The target was protein DsrB from Rouxiella badensis.

Target sequence: MGQIMKVNDLVTVKTDGGVRREGTVLEVETFYEGVMYLVALEDYPAGIWFFNESQSKDGTFVEPRDA

Starting antibody Fv, numbered sequentially along each chain: VH: EVKLVESGPELKKPGETVKISCKASGFTDTVYWMNWVKQAPGKGLKWMGWIYSRTLKPTYADDFKGRFAFSLETSASTAYLQINNLKNEDTATYFCARLDPLRHSMEYWGQGTTLTVSS VL: DIVMTQAPATLSVTPGDRVSLSCRASQSIDSFLYWYQQKSHESPRLLLKYASTPASGIPSRFSGSGSGSDFTLTINSVEPEDVGMYYCQNLFSAPVTFGGGTKLEIK

Backbone model:
Amino acid sequence: MGQIMKVNDLVTVKTDGGVRREGTVLEVETFYEGVMYLVALEDYPAGIWFFNESQSKDGTFVEPRDA
Amino acid sequence: EVKLVESGPELKKPGETVKISCKASGFTDTVYWMNWVKQAPGKGLKWMGWIYSRTLKPTYADDFKGRFAFSLETSASTAYLQINNLKNEDTATYFCARLDPLRHSMEYWGQGTTLTVSS
Amino acid sequence: DIVMTQAPATLSVTPGDRVSLSCRASQSIDSFLYWYQQKSHESPRLLLKYASTPASGIPSRFSGSGSGSDFTLTINSVEPEDVGMYYCQNLFSAPVTFGGGTKLEIK
């Protein structure tokens, strides 16, 4: 069971090519398959949706960012 | 109380440089985009671009690539707009406006800085 | 770039009138449409966000409707202090774009 992030949390997100980008959580939607996060990025202040599957082997798309 | 206060009016000649400041007070959030908006006399609002508070990297609209530079001094809570090699068409009022991601709105605006460029 | 088109360019009204200002986007912007009032020699003031949600302190006579590409700002009963320019704004995607504005004036 992975950590569920909250609105206003600082996170990193997995993008194409595996490079992680910094972001801020704007919305959280929970499903039985996983958790959807709306994450604001530098060039997308309205946010982009990312999905953390409950049983992913490849790690998670959205992870907490240490201070 | 939160507010944005811009520097005073400027009168310049073509070829000169101007640096307009936008000082923020009362804000507690550290993630935001500071926008710059141009309004020529009698004209509408034109987005010039923004600077992102986390990376300090500016993004310019196509018409404002070149002579325009945005910067942000976080220790002074002040954003800057610099215009080099001034032209008569730069005559306008320049507004700073803060975009907050959690509100997803540009609710807070500076009072505007009037720039006049004339020979 | 998303082009924002406002109509009419000028609206001359009598206090107490109900008026409507149109804003059309060149492609869908969902509900990421914002309305601003700008009085003479002032900075813009946010009226409505997400097409219809009043900003803090906005009088109830201001309301908004629409989604996708067609939006309307309604002033239910115009007051003399409402004279000014009204702009719509796309915040769906960069570049940020404004409409050309509607001037509201009293006869």

Every structure and outcome here reflects how a predictive model saw the interface, and none was measured in a laboratory.

The first round combined heavy-chain Tyr52Ser with light-chain Leu91Gly. Tyr52, in CDR-H2, had packed against target Glu42, while Leu91, in CDR-L3, only grazed target Ala46. The variant was inferior to the starting design by the score. It could not be placed reliably, perhaps because both substitutions removed bulk that shaped the binding surface.

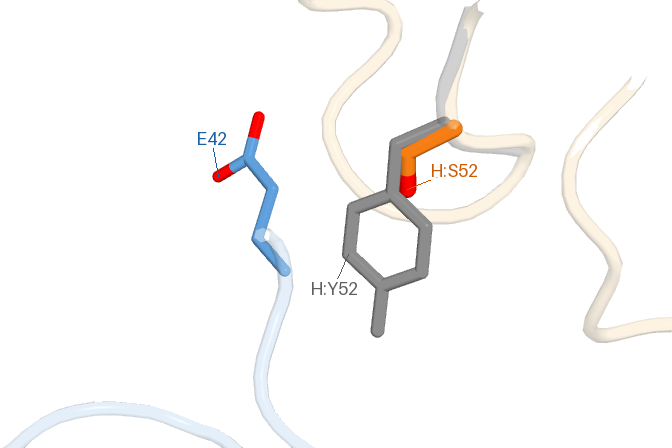
Heavy-chain Tyr52Ser near target Glu42, overlaid on the earlier pose, with the old side chain gray, the new one orange and the target blue. Here and below, any dashes link polar atoms that lie close in one sampled model; some don't hold up in repeat predictions, and the text doesn't count them.

Round two made heavy-chain Lys57His, Leu102Met and His104Gln. Lys57, in CDR-H2, had brushed target Glu42; in CDR-H3, Leu102 lay against target Asn8 and Leu26, and His104 against Ala46. Predicted binding improved, and this became the current lead. His57 hydrogen-bonded to Glu42, the flexible Met102 also reached Val7, and Gln104 settled against Leu26. Any of these could have helped.

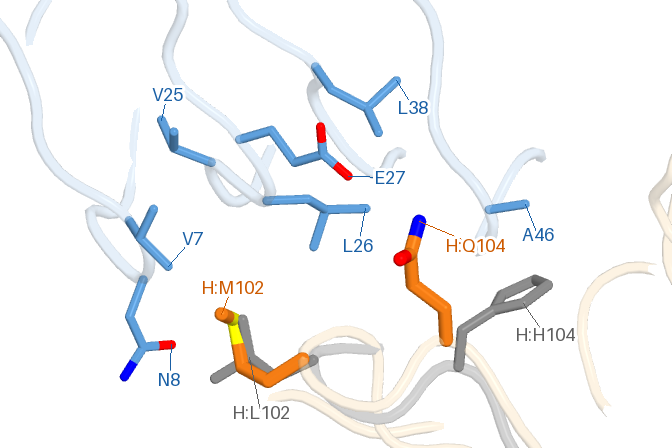
Heavy-chain Leu102Met and His104Gln with target Val7, Asn8, Leu26 and Ala46.

Next came heavy-chain Asp29Leu, His57Thr and Met102Ser. Asp29, in CDR-H1, had skimmed target Asn8, His57 bonded to Glu42, and Met102 covered Val7, Asn8 and Leu26. The predicted effect was strongly negative. No dependable pose emerged, though a small polar serine seemed a poor cover for that largely greasy patch.

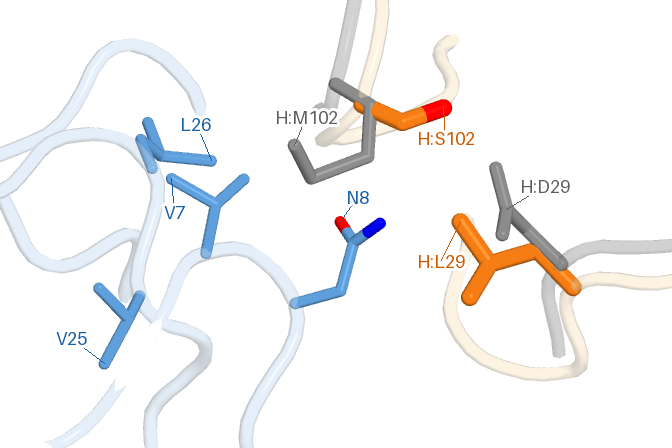
Heavy-chain Met102Ser and Asp29Leu with target Val7, Asn8 and Leu26.

Round four revisited two of those sites with heavy-chain Asp29Ser and Met102Leu, again replacing the light touch on target Asn8 and the packing around Val7 and Leu26. This variant was superior by the score and became the current lead. Ser29 made no consistent contact, the restored Leu102 packed on Asn8, and heavy-chain Gln104 gained a hydrogen bond to the target's Ala46 backbone. That bond, or shedding a negative charge near an acidic target, may have contributed.

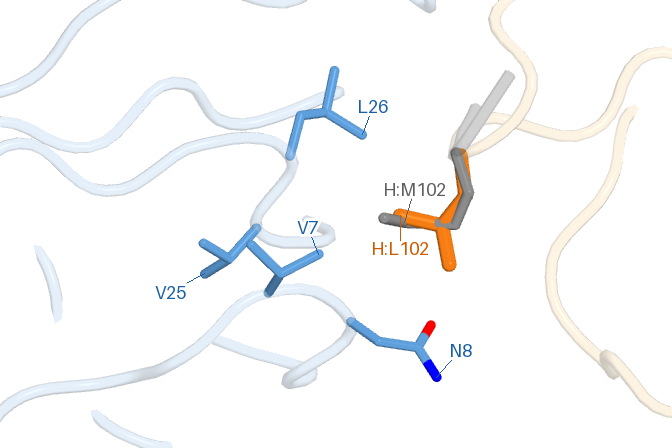
Heavy-chain Met102Leu with target Val7, Asn8 and Leu26.

Round five paired heavy-chain Trp33Phe with light-chain Ser93Met. Trp33, in CDR-H1, had packed on target Glu42 and Pro45 and hydrogen-bonded to the Glu42 backbone; Ser93, in CDR-L3, rested on target Tyr44. Predicted binding was sharply reduced, and the pose became uncertain. Phenylalanine lacks the indole NH needed for that bond, a plausible cause, although Met93 might also have crowded the interface.

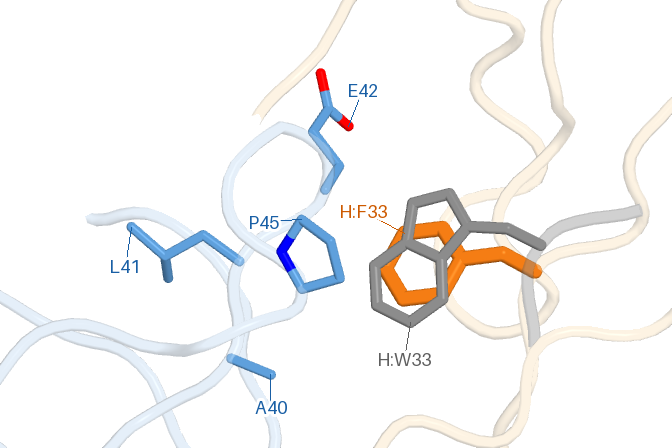
Heavy-chain Trp33Phe with target Leu41, Glu42 and Pro45.

Heavy-chain Thr55Asn and light-chain Leu91Ile followed. Thr55, in CDR-H2, both packed on and hydrogen-bonded to target Glu42, and Leu91 grazed Ala46. The predicted effect was negative. Asn55 kept the bond without the packing, Ile91 stayed peripheral, and heavy-chain Gln104 lost its bond to Ala46. These losses apparently outweighed new packing of heavy-chain Arg54 on target Leu10 and a backbone bond between light-chain Ala94 and target Asp43.

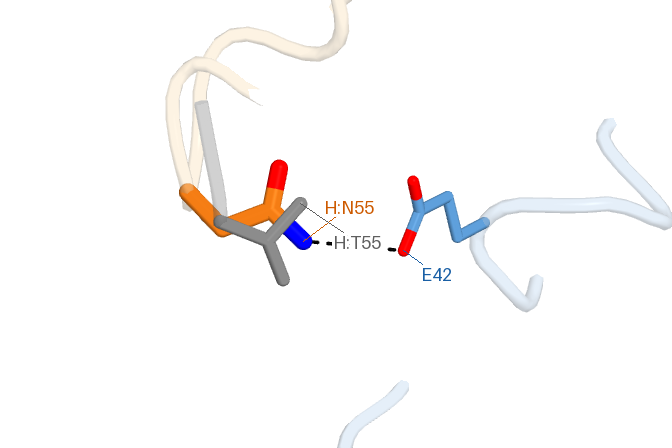
Heavy-chain Thr55Asn beside target Glu42.

Round seven introduced heavy-chain Val31Tyr, Trp50Glu and Leu102Arg. Val31, in CDR-H1, had brushed target Leu10 and Thr24; Trp50, in CDR-H2, packed on Pro45, and Leu102 on Asn8. By the score, the variant was far inferior. It had no reliable pose. Among other possible problems, Glu50 exchanged an aromatic face, well suited to proline, for a negative charge near an acidic target loop.

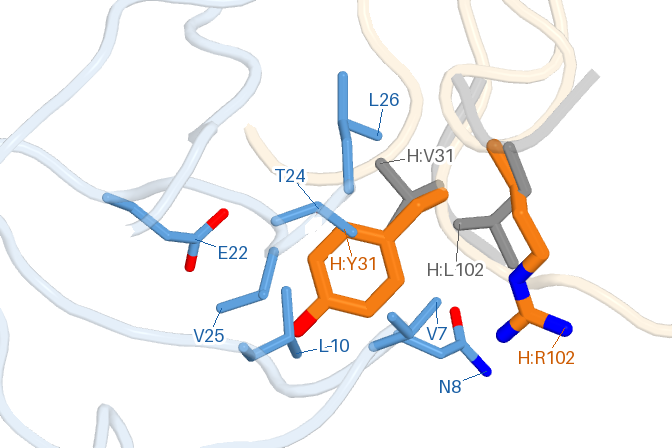
Heavy-chain Leu102Arg and Val31Tyr, overlaid on the earlier pose, with target Asn8, Leu10, Thr24 and Leu26.

In round eight the substitutions were heavy-chain Pro101Ile and Leu102Trp with light-chain Ser93Tyr. Pro101, in CDR-H3, had lightly touched target Leu26 and Ala40, Leu102 met Asn8, and Ser93 met Tyr44. Predicted binding fell steeply. The complex could not be modelled with confidence; three larger side chains and the loss of a loop-stiffening proline may have spoiled the fit.

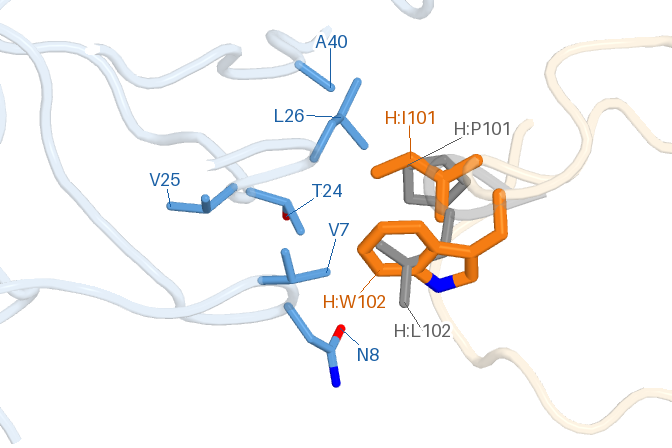
Heavy-chain Leu102Trp and Pro101Ile with target Asn8, Leu26 and Ala40.

Round nine made heavy-chain Tyr52Thr and Arg54Tyr. Tyr52 lay on target Glu42, while Arg54, also in CDR-H2, packed against and formed a salt bridge with Glu22, despite the like charge of target Arg65 nearby. The predicted effect was heavily negative. No clear pose remained, perhaps because the grip on both glutamates was disturbed at once.

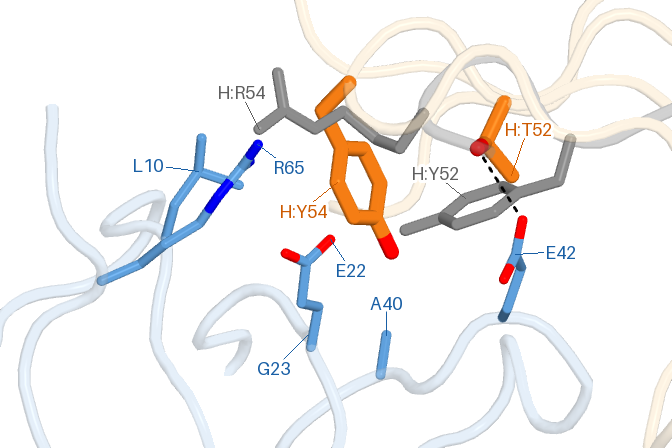
Heavy-chain Arg54Tyr and Tyr52Thr with target Glu22, Glu42 and Arg65.

Heavy-chain Arg54Asn and Thr55Tyr then came with light-chain Phe32Leu. Arg54 had held target Glu22, Thr55 held Glu42, and Phe32, in CDR-L1, packed on Ala46. This design was far inferior by the score. Asn54 lost steady contact, Tyr55 switched to bonding and packing with Glu22, and Leu32 stayed on Ala46. Light-chain Ala94 gained a backbone bond to target Asp43, but the neutral bonds probably could not replace the salt bridge and the hold on Glu42.

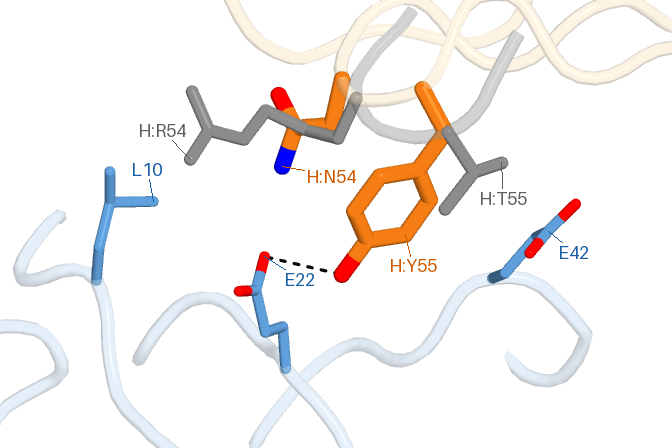
Heavy-chain Arg54Asn and Thr55Tyr with target Glu22 and Glu42.

Round eleven tested heavy-chain Tyr52Arg alone, replacing the ring against target Glu42. Predicted binding was greatly reduced, with no trustworthy pose. A positive charge beside glutamate was not enough, suggesting that the ring's shape mattered more.

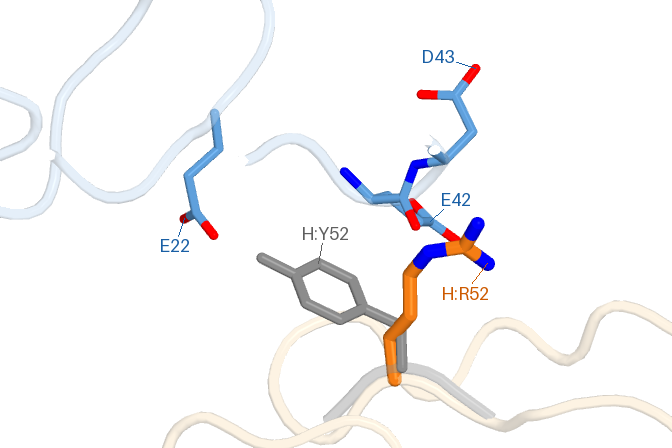
Heavy-chain Tyr52Arg, overlaid on the earlier pose, with target Glu22, Glu42 and Asp43.

Round twelve combined heavy-chain Trp33Phe, Arg54Ala and Gln104Asn. The old residues had bonded to the target's Glu42 backbone, Glu22 side chain and Ala46 backbone, respectively. The predicted effect was strongly negative. The pose was unresolved, plausibly because two polar anchors were removed and a third shortened.

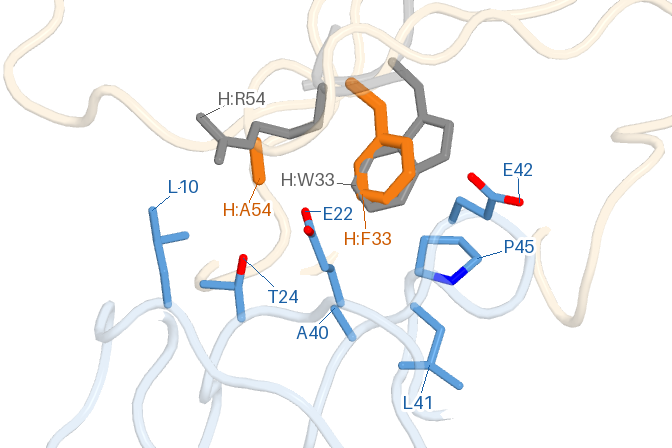
Heavy-chain Trp33Phe and Arg54Ala with target Glu22, Glu42 and Pro45.

Heavy-chain Leu102Arg was next tried by itself, at the contact with target Asn8. It proved far inferior by the score. Arg102 still packed on Asn8, while heavy-chain Trp33 gained target Leu41 and Thr55 lost its packing on Glu42. The contacts explained little, but a charge beside target Val7 and Leu26 was probably costly.

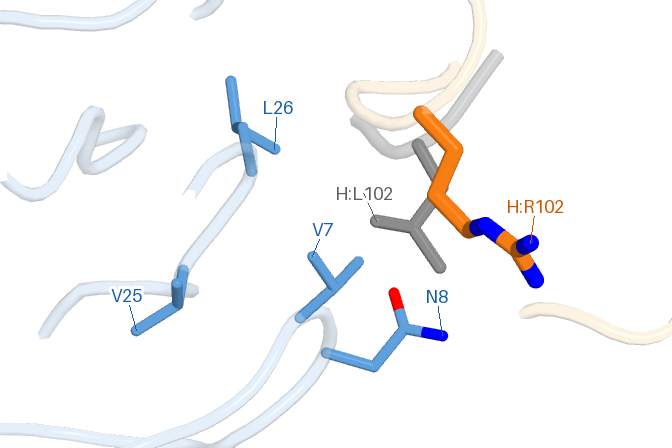
Heavy-chain Leu102Arg with target Val7, Asn8 and Leu26.

Round fourteen made light-chain Ala94Gly in CDR-L3, where alanine had just reached target Asp43. Predicted binding improved, making this the current lead. Gly94 had no steady contact, but light-chain Phe92 now packed on target Pro45 and Ala46, while light-chain Phe32 left Ala46. Heavy-chain Gln104 moved its backbone bond from Ala46 to Pro45. The benefit seemed indirect, with glycine perhaps letting the loop settle differently.

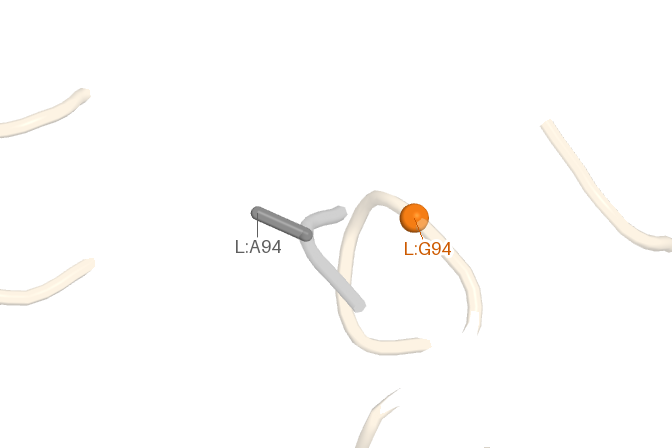
Light-chain Ala94Gly, with the old binder overlaid on the new pose and no target residue near enough to draw.

Round fifteen joined heavy-chain Tyr52Phe and Gln104Arg with light-chain Phe92Tyr. Tyr52 had packed on target Glu42, Gln104 bonded to the Pro45 backbone, and Phe92 covered Pro45 and Ala46. The predicted effect was severely negative. Phe52 stayed on Glu42, Arg104 turned to target Leu26 and a salt bridge with Glu27, and Tyr92 merely brushed Tyr44. Light-chain Phe32 and Ser93 picked up Ala46 and Tyr44, but this apparently did not offset the loosened hold on Pro45.

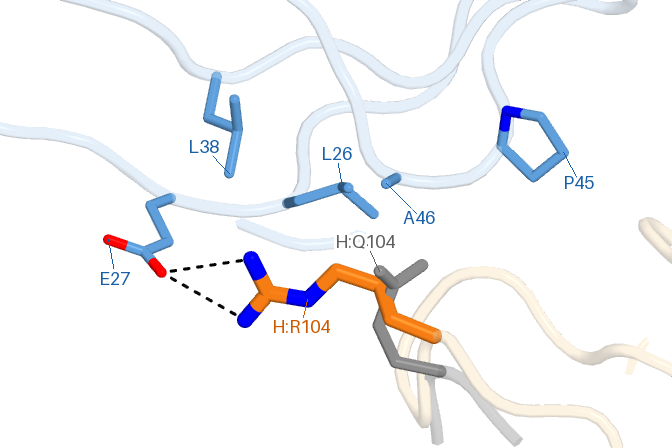
Heavy-chain Gln104Arg with target Leu26, Glu27, Pro45 and Ala46.

Heavy-chain Gln104Leu alone then replaced the amide bonded to the target's Pro45 backbone. Predicted binding was reduced. Leu104 packed on Ala46 but had no side-chain donor, suggesting that the hydrogen bond was worth more than nonpolar contact.

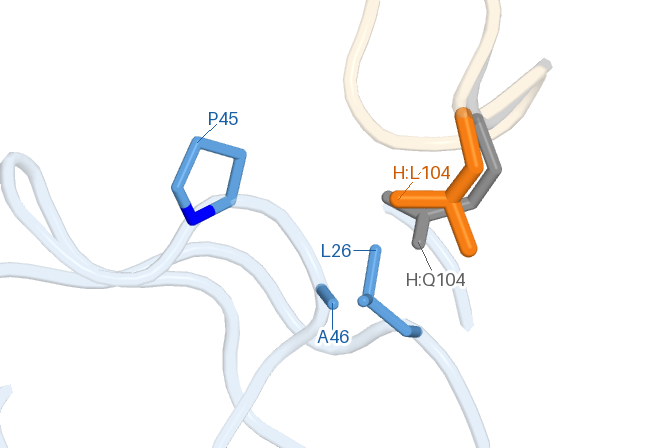
Heavy-chain Gln104Leu with target Leu26, Pro45 and Ala46.

Round seventeen paired heavy-chain Leu102Trp with light-chain Phe92Pro. In the current lead, Leu102 packed on target Asn8 and Leu26, and Phe92 on Pro45 and Ala46. The result was far inferior by the score. Trp102 only skimmed Leu26, Pro92 lost steady contact, and heavy-chain Gln104 traded its Pro45 bond for packing on Leu26. Both patches were apparently left poorly covered.

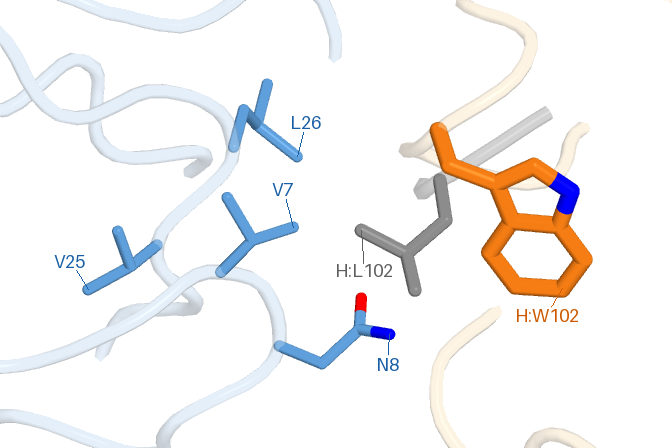
Heavy-chain Leu102Trp with target Val7, Asn8 and Leu26.

Round eighteen made heavy-chain Tyr52Leu and Arg54Leu, replacing the ring on target Glu42 and the salt bridge to Glu22. Predicted binding dropped sharply. Leu52 still met Glu42, and Leu54 packed on target Leu10, Glu22 and Gly23, but heavy-chain Thr55 let go of Glu42 and Gln104 shifted its bond back to Ala46. Extra packing, including heavy-chain Trp33 on target Leu41 and light-chain Phe32 on Ala46, seemed a poor exchange for the lost polar contacts.

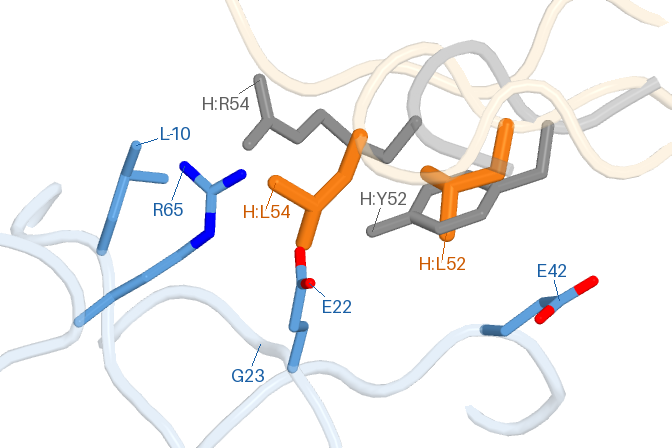
Heavy-chain Arg54Leu and Tyr52Leu with target Leu10, Glu22 and Glu42.

The best design came from round fourteen and carried heavy-chain Asp29Ser, Lys57His and His104Gln with light-chain Ala94Gly. It was far superior to the start by the score, and its interface was confidently predicted.

Final sequence: VH: EVKLVESGPELKKPGETVKISCKASGFTSTVYWMNWVKQAPGKGLKWMGWIYSRTLHPTYADDFKGRFAFSLETSASTAYLQINNLKNEDTATYFCARLDPLRQSMEYWGQGTTLTVSS VL: DIVMTQAPATLSVTPGDRVSLSCRASQSIDSFLYWYQQKSHESPRLLLKYASTPASGIPSRFSGSGSGSDFTLTINSVEPEDVGMYYCQNLFSGPVTFGGGTKLEIK

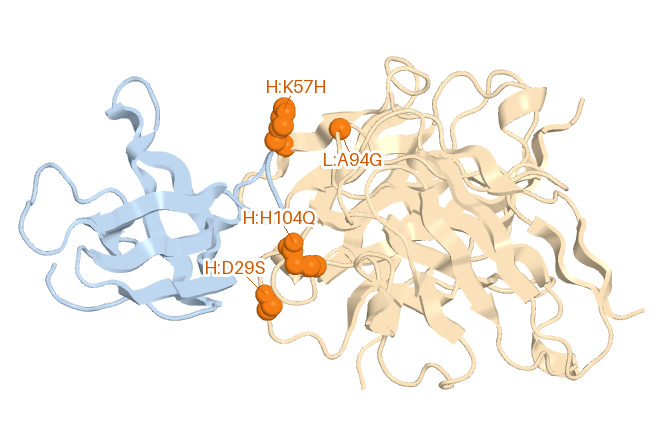
The whole final complex, with the target pale blue, the binder pale orange and side chains that differ from the start as orange spheres.

Overall, the predictions favored a close grip on the target loop from Glu42 to Ala46. Glu42 was held by heavy-chain Trp33, which donated to its backbone, with Tyr52 packing alongside and Thr55 supplying both packing and a hydrogen bond. Pro45 suited a nonpolar surround of heavy-chain Trp33, Trp50 and Leu99 and light-chain Phe92, with heavy-chain Gln104 as a neutral donor to its backbone and glycine at light-chain 94 apparently easing the fit. On the target's strands, the predictions favored heavy-chain Arg54 opposite Glu22, even with Arg65 close by, and a medium-sized aliphatic residue at heavy-chain 102 against Asn8 and Leu26.

The clearest things to avoid, each tested alone, were arginine at heavy-chain 52 or 102 and leucine at heavy-chain 104. Variants that replaced heavy-chain Trp33, Trp50 or Arg54 or light-chain Phe92, or put tryptophan at heavy-chain 102, also fared badly in the predictions, but always alongside other substitutions, so their individual costs remained uncertain.